The target was a type II toxin-antitoxin system PemK/MazF family toxin from Bacillaceae, or possibly one domain of it.

Target sequence: MEKESQISNNDSQNEKELPFLPIGTIVNARLEFKHIETGESIQSRPRPVLVLRDYGDGAVKIATITSRIEKKHVQEYGHLLEKSEEYGLKKKSAVLCTRFNIGVLAKENLSEPYAHVPFTEMKKILEKAEALNKKEHGLQIRLVSELER

Starting minibinder: QNYEYYFSLNGTVFLVFNPETGEVSIEVPEKYAPLKEVILEKYSPKDIKDFVKDMFEDVEEEQQ

Predicted starting complex, target first:
Amino acid sequence: MEKESQISNNDSQNEKELPFLPIGTIVNARLEFKHIETGESIQSRPRPVLVLRDYGDGAVKIATITSRIEKKHVQEYGHLLEKSEEYGLKKKSAVLCTRFNIGVLAKENLSEPYAHVPFTEMKKILEKAEALNKKEHGLQIRLVSELER
Amino acid sequence: QNYEYYFSLNGTVFLVFNPETGEVSIEVPEKYAPLKEVILEKYSPKDIKDFVKDMFEDVEEEQQ
């Protein structure tokens, strides 16, 4: 119930020097769904996310992690972390690599790191994500370029 | 009137979810309209429902 009880002294502006999060770091985050008309939010429980890149400005690129590895969409669009428990996860899990599962969260909203995926495995994850999302990414870049002109 | 929610990690592709009906759809901002068709070519309606269900229903529920 009081999972967000944080310091309320308006000192968050001075905490821009949050620790750098290396690629492969696993933290917890709550995913947020917003009501279309009212803007009210509902949040997931804290769940693991995999750091893909720390941009250095308080934004962190992540991919979501799921333990429901028996699901077909996970088997097709995810990367199974065979050594999940060795990395610090409670259950065998997979990194979902679709553009629904990859994006940016504010670093201040992430938990302390508690697990880590080695870089050799991170290469496989990034390669899958790149291959899976190549068409959408290329189209998006072209559309942005056209609008900015 | 509708209890629809949206979710996006990237600000360009939005999953729209109605928890009362279980319906899920994809929306993109108008400037990215062609992107929606590419996505729907790849992912079935069932895949999209499964992605939302997985993220919304929190798969760690059994850790209590």

Every structure and binding outcome here came from computation, not experiment.

The first step swapped the binder's lysine 31 to methionine and glutamine 63 to aspartate, and it was predicted to bind about as tightly as before. Lys31, in a loop, had rested against the target's Leu147, and methionine did the same, suggesting that the contact did not need a charge. Gln63, in the second helix, had only grazed the target's Lys91, and aspartate found no lasting partner. The starting design remained the template, the best so far, on which new swaps were made.

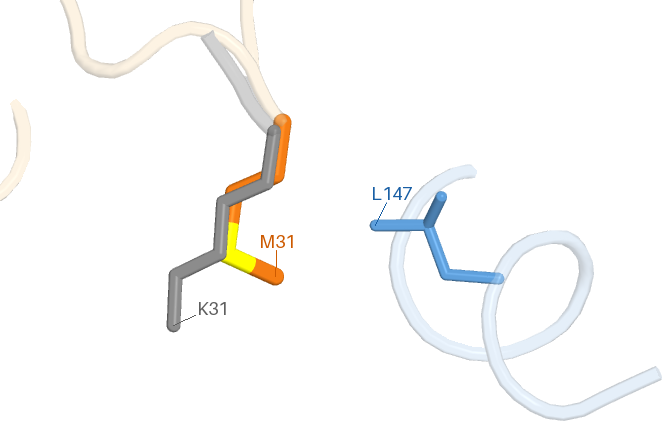
Lysine 31 to methionine beside the target's Leu147, with the old side chain gray, the new one orange and target residues blue. Dashes in these pictures mark polar contacts in a single prediction; the text goes by what most predictions agree on, which may be fewer bonds.

Scoring the binder with phenylalanine 7 swapped to isoleucine and phenylalanine 56 to tryptophan suggested better binding. Ile7, in the first strand, kept the old contacts with the target's Leu31 and Phe33 and added Glu32. Trp56, in the second helix, stayed against Phe33 but let go of Ile42. Elsewhere, the binder's Glu41 and Glu57 formed salt bridges with the target's Lys135 and Arg68, respectively. Both swaps kept hydrophobic groups around Phe33, and neither could be credited alone. This became the template.

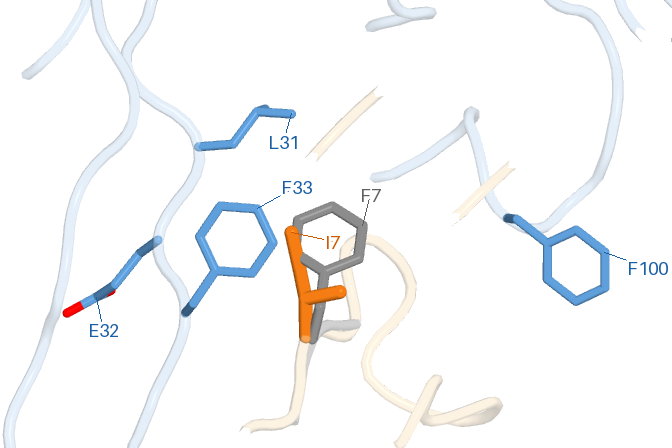
Phenylalanine 7 to isoleucine, with the target's Leu31, Glu32, Phe33 and Phe100.

Swapping leucine 9 to glutamine and tyrosine 43 to valine left the binder's predicted hold far looser, with no reliable placement on the target. Both were loop positions. Leu9 had touched the target's Asn101 and made a backbone hydrogen bond with Val104, while Tyr43 had lain across Tyr77, Thr98 and Phe100. Valine was probably too short to replace that ring, though the polar glutamine may also have been responsible. The pair was dropped.

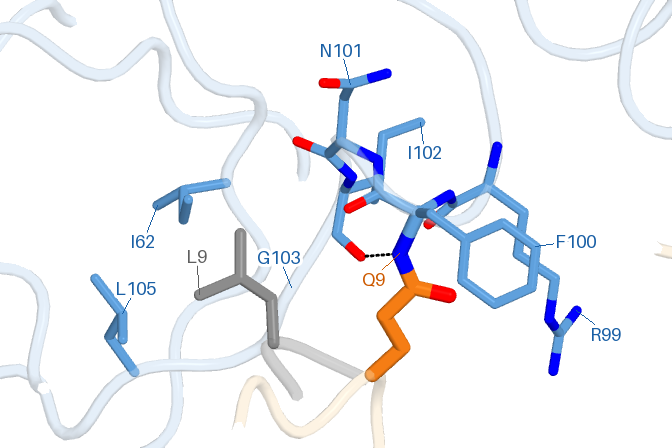
Leucine 9 to glutamine, with the target's Ile62, Arg99 to Gly103 and Leu105.

Grafting tyrosine 3 to alanine and glutamate 4 to lysine onto the template left its modelled grip essentially unchanged. In this N-terminal loop, Tyr3 had had no steady partner, and alanine merely brushed the target's His35. Position 4 hydrogen-bonded to the target's Ile36 backbone to backbone in both versions, which may explain why reversing its charge was tolerated. The template stayed as it was.

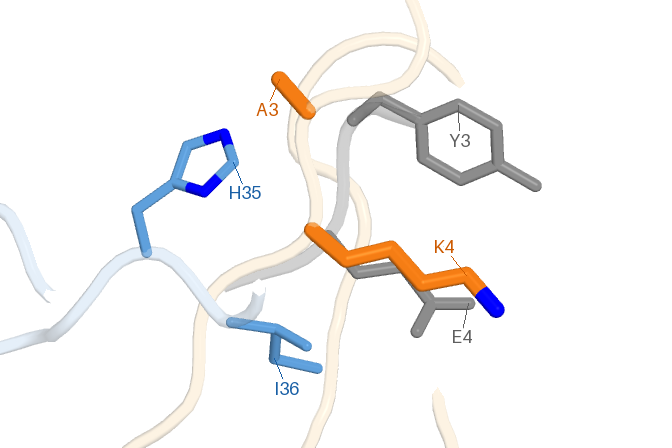
Tyrosine 3 to alanine and glutamate 4 to lysine, near the target's His35 and Ile36.

For leucine 35 to lysine, the model expected binding to fall steeply and could not seat the binder convincingly. Leu35, in the first helix, had packed against Glu136 and Leu139 on a target helix. A nearby glutamate might seem to invite lysine, but the result suggested that this spot needed leucine's branched, nonpolar surface more than an opposite charge. Leucine stayed.

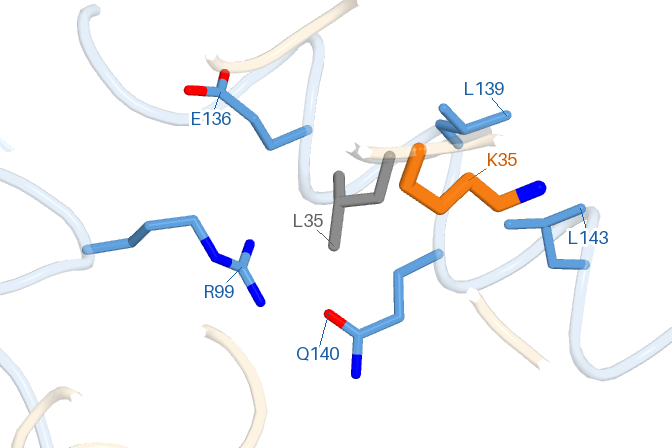
Leucine 35 to lysine, with the variant laid onto the earlier pose, near the target's Arg99, Glu136, Leu139, Gln140 and Leu143.

The predicted effect of proline 34 to alanine with phenylalanine 51 to glutamate was a large reduction in binding. Pro34, in the first helix, had leaned on the target's Leu143, whereas alanine only skimmed Leu139. Phe51, in the second helix, had nestled among the target's His73, Tyr77, Thr98 and Phe100, and glutamate made only glancing contacts there. Putting a charge into that aromatic cluster was a plausible cost, although the swaps were not separated. Neither was kept.

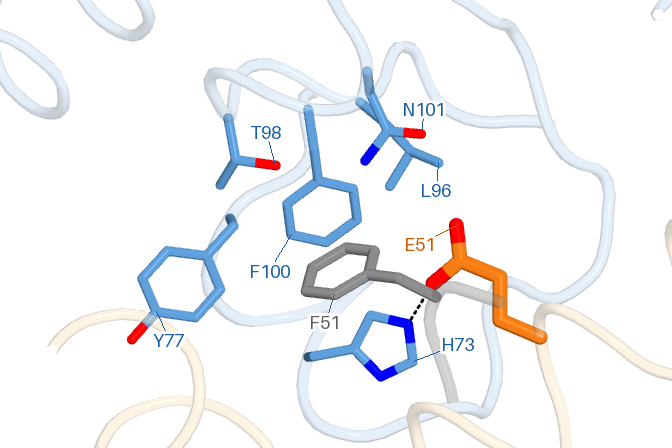
Phenylalanine 51 to glutamate among the target's His73, Tyr77, Leu96, Thr98, Phe100 and Asn101.

With leucine 15 swapped to arginine, phenylalanine 17 to isoleucine, lysine 31 to alanine and aspartate 54 to alanine, the binder was predicted to bind far less tightly, and no trustworthy complex emerged. In the second strand, Leu15 had touched the target's Phe100 and Phe17 its Phe33, while Lys31 had reached Leu147. Asp54, in the second helix, had formed a salt bridge with the target's Arg47 and a hydrogen bond with Thr66. Either a charge beside Phe100 or the missing carboxylate could have hurt. All were discarded.

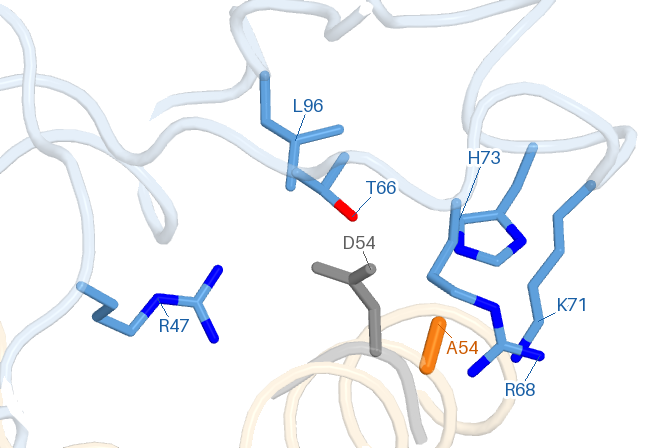
Aspartate 54 to alanine, with the target's Arg47, Thr66, Arg68, Lys71, His73 and Leu96.

Scoring threonine 12 to asparagine, tyrosine 32 to phenylalanine, aspartate 54 to tryptophan and aspartate 58 to glutamine together suggested much poorer binding, again without a dependable pose. Of the binder's loop residues, Thr12 had hardly engaged the target, while Tyr32 had covered its Gln140, Leu143 and Val144. In the second helix, Asp54 and Asp58 had both paired with the target's Arg47, and Asp58 with Arg68 too. Stripping acids from that basic patch seemed the likeliest cause, though unproven. The template stood.

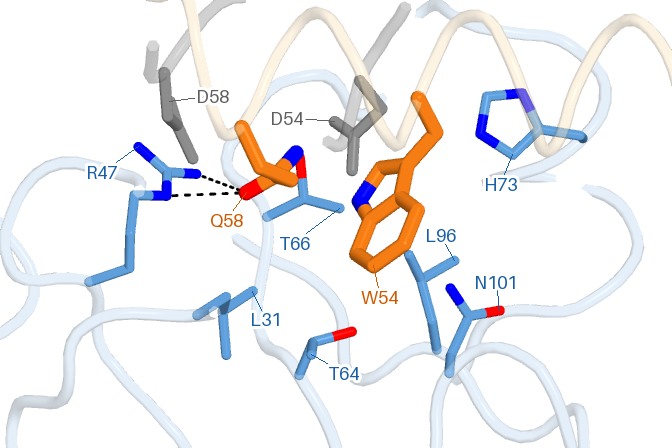
Aspartate 54 to tryptophan and aspartate 58 to glutamine, with target residues including Arg47, Thr66 and His73.

Swapping phenylalanine 17 to leucine, aspartate 47 to alanine, glutamate 57 to glutamine and glutamate 62 to glutamine left the computed hold about as it was. Leu17 lost touch with the target's Phe33, and Ala47 gave up a hydrogen bond to Tyr77. Gln57 replaced the salt bridge to the target's Arg68 with a hydrogen bond, and Gln62 gained one to Arg30. These acids of the second helix therefore appeared dispensable, at least in this combination. Nothing was carried forward.

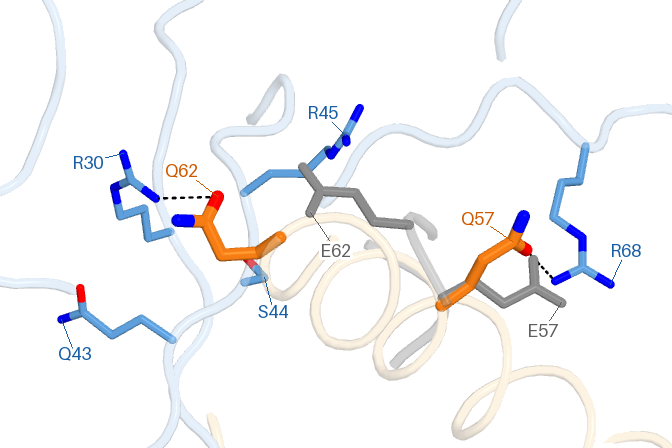
Glutamates 57 and 62 to glutamine, with the old binder laid onto the new pose, near the target's Arg30, Gln43, Ser44, Arg45 and Arg68.

Grafting phenylalanine 51 to isoleucine onto the template improved its predicted grip. Isoleucine kept the target's His73 and Phe100 but no longer reached Tyr77 or Thr98. Meanwhile the binder's Tyr5 settled against the target's Phe33, Trp56 against Ile42, and Thr12 hydrogen-bonded to Gln140. A smaller side chain that was still nonpolar, unlike the earlier glutamate, may have let the rest of the binder sit better. This became the template.

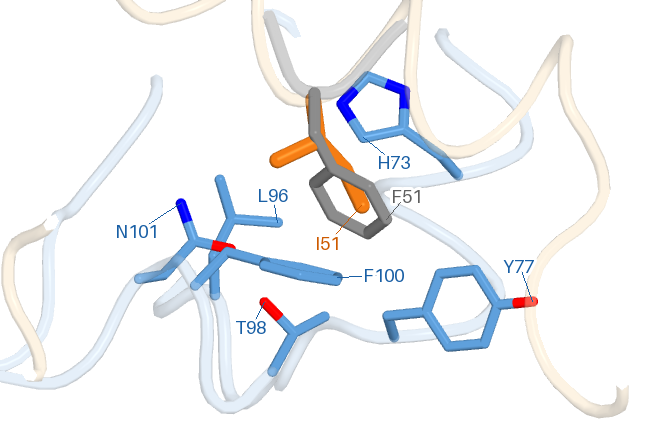
Phenylalanine 51 to isoleucine among the target's His73, Tyr77, Leu96, Thr98, Phe100 and Asn101.

For aspartate 47 to asparagine with glutamine 63 to tyrosine, the model expected a sharp fall in binding and gave no credible complex. The binder's Asp47 had hydrogen-bonded to the target's Tyr77 while sitting near the like charge of Glu76, and Gln63 had touched Ile42. Both positions had tolerated other residues in earlier steps, and the contacts did not explain this loss. Both swaps were dropped.

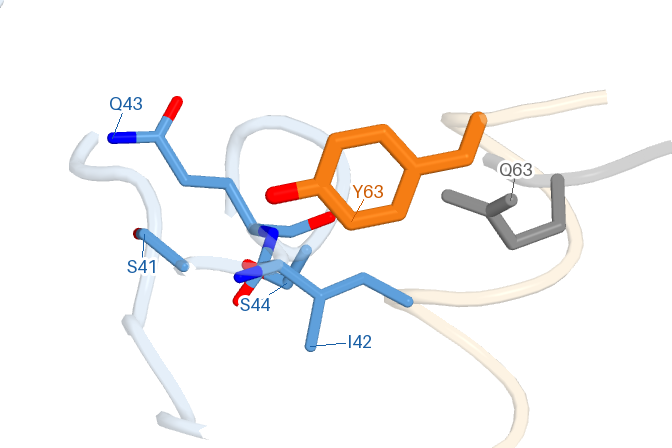
Glutamine 63 to tyrosine, with the variant laid onto the earlier pose, beside the target's Ser41 to Ser44.

The computed effect of valine 13 to serine was a reduction in binding. Val13, in the loop leading into the second strand, had packed against the target's Arg99 and Phe100, and serine kept neither contact. Being smaller and polar, it presumably could not cover the phenyl ring or the arginine's aliphatic stem. Valine was retained.

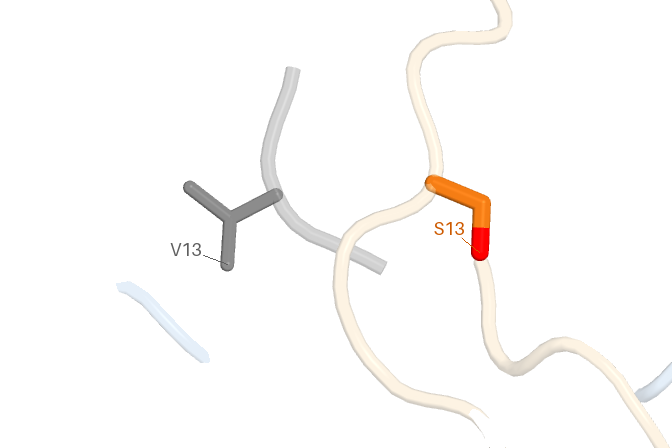
Valine 13 to serine, with the old binder laid onto the new pose and no target residue close enough to draw.

After swaps of tyrosine 5 to glutamate, leucine 15 to isoleucine, glutamate 41 to arginine and tyrosine 43 to phenylalanine, the binder was expected to bind far less tightly. Tyr5, in the first strand, had lain against the target's Phe33, Lys34, His35 and Ile42, and glutamate held none of them. The pose shifted: the binder's Lys4-equivalent position, here Glu4, and Tyr6 lost their backbone bonds to the target's Ile36 and Lys34, and Ile15 and Phe17 paired with Lys34 instead. Phe43 kept the tyrosine's partners, and position 41, in the first helix, had had little contact to lose. Disrupted strand pairing was the likeliest explanation, and the set was discarded.

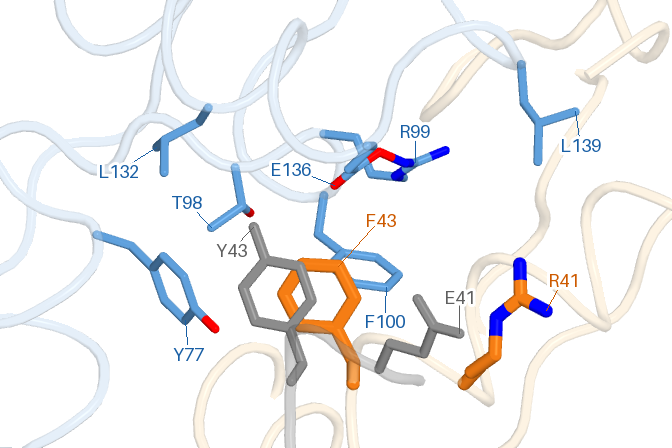
Tyrosine 43 to phenylalanine and glutamate 41 to arginine, with target residues including Tyr77, Phe100 and Glu136.

Scoring tyrosine 5 to asparagine with glutamate 62 to aspartate suggested poorer binding. Asn5 touched only the target's Phe33, and the shorter Asp62 lost the salt bridge to Arg30 along with contacts to Ser44 and Arg45. Once more the pose shifted, and the binder's Glu4 and Tyr6 lost their backbone bonds. Seeing this with both replacements hinted that the Tyr5 ring held the strand in register, though neither was tried alone. The template was unchanged.

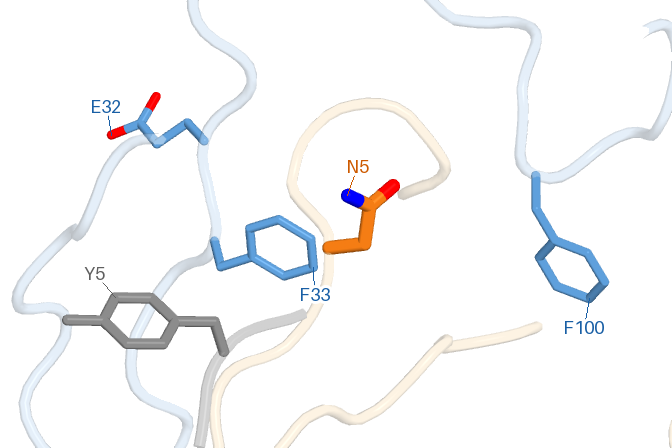
Tyrosine 5 to asparagine, with the old binder laid onto the new pose, near the target's Glu32, Phe33 and Phe100.

Swapping leucine 9 to phenylalanine left the predicted hold looser. The ring touched more of the target, adding Leu31, Thr64 and Phe100 among others, and the backbone bond to Val104 survived. However, the binder's neighbouring Asn10 and Thr12 lost their hydrogen bonds to the target's Arg99 backbone and Gln140. The extra bulk may have nudged the loop out of position, so leucine stayed.

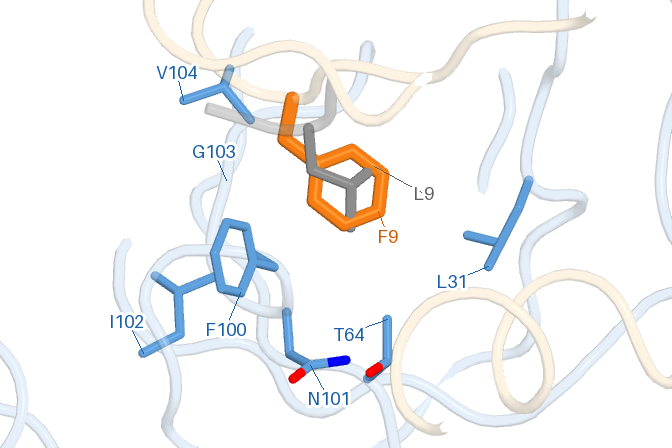
Leucine 9 to phenylalanine, with the target's Leu31, Thr64 and Phe100 to Val104.

Grafting asparagine 10 to aspartate, methionine 55 to tyrosine, glutamate 57 to phenylalanine and glutamate 62 to alanine onto the template strengthened its modelled grip. Asp10 traded a hydrogen bond to the backbone of the target's Arg99 for a salt bridge with that residue. Tyr55, in the second helix, kept methionine's contacts with the target's Leu31 and Phe33, reached Arg47, and hydrogen-bonded to Thr64, Asn101 and the Phe100 backbone. A ring tipped with a hydroxyl seemed well suited to this partly polar pocket. Phe57 and Ala62 gave up salt bridges to the target's Arg68 and Arg30. No swap was isolated, and all went into the new template.

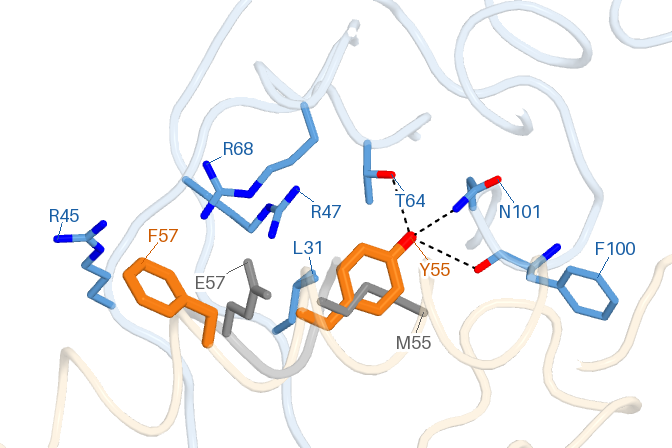
Methionine 55 to tyrosine and glutamate 57 to phenylalanine, with target residues including Leu31, Thr64, Arg68, Phe100 and Asn101.

For leucine 35 to glutamine with valine 38 to isoleucine, the model expected binding to drop a long way. Both original residues, in the first helix, had packed against the target's Glu136 and Leu139, and neither replacement stayed in contact. Given the earlier result with lysine, a polar group at position 35 was the stronger suspect, though Ile38 may have contributed. Neither was kept.

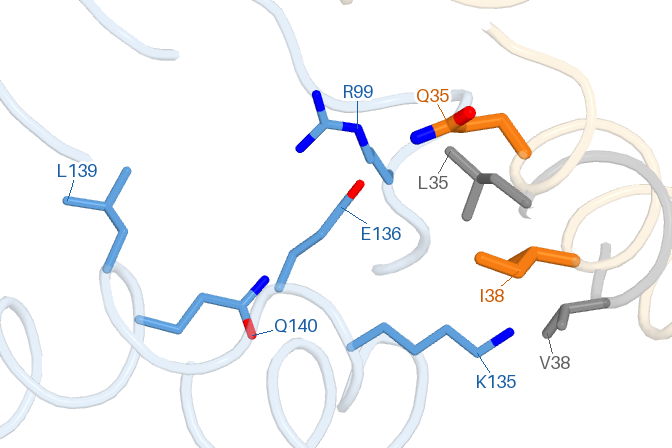
Leucine 35 to glutamine and valine 38 to isoleucine, with the target's Arg99, Lys135, Glu136, Leu139 and Gln140.

The best design overall carried Ile7, Asp10, Ile51, Tyr55, Trp56, Phe57 and Ala62. It was predicted to bind far better than the start, with a confidently modelled interface.

Final sequence: QNYEYYISLDGTVFLVFNPETGEVSIEVPEKYAPLKEVILEKYSPKDIKDIVKDYWFDVEEAQQ

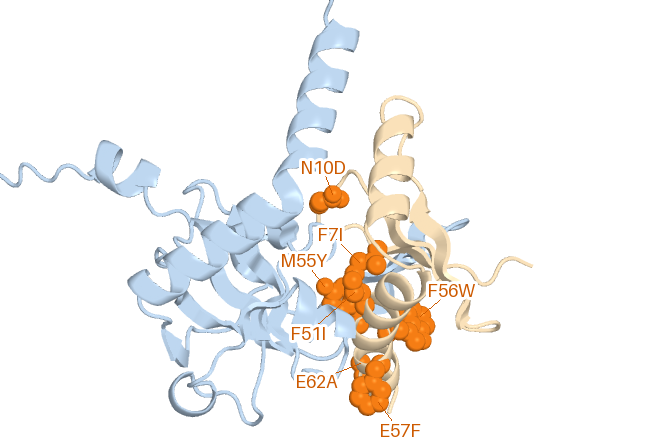
The final complex, with the target pale blue, the binder pale orange and side chains that differ from the start as orange spheres.

The predictions favored a binder that wrapped the target's Phe33 and Phe100 in hydrophobic side chains. Around Phe33 lay the binder's Tyr5, Ile7 and Trp56, with the backbone of positions 4 and 6 paired to the target's Ile36 and Lys34. Around Phe100 lay the binder's Val13, Leu15, Tyr43 and Ile51, while Tyr55 linked the two patches and added hydrogen bonds. Leu35 was preferred against the target's Leu139, alongside the binder's Tyr32, Pro34 and Val38 on the same target helix. The best design also set Asp54 and Asp58 against the target's Arg47, and Asp10 against Arg99, although these acids were never tested singly. Binder positions 3, 4, 57 and 62 appeared more forgiving.

The clearest things to avoid, by these predictions, were lysine at binder position 35, serine at 13 and phenylalanine at 9. Combined swaps also argued against polar residues at 5, 35 and 51 and against removing Asp54. More contact was not always favored: the larger side chain at 9 lowered predicted binding, and the smaller one at 51 raised it.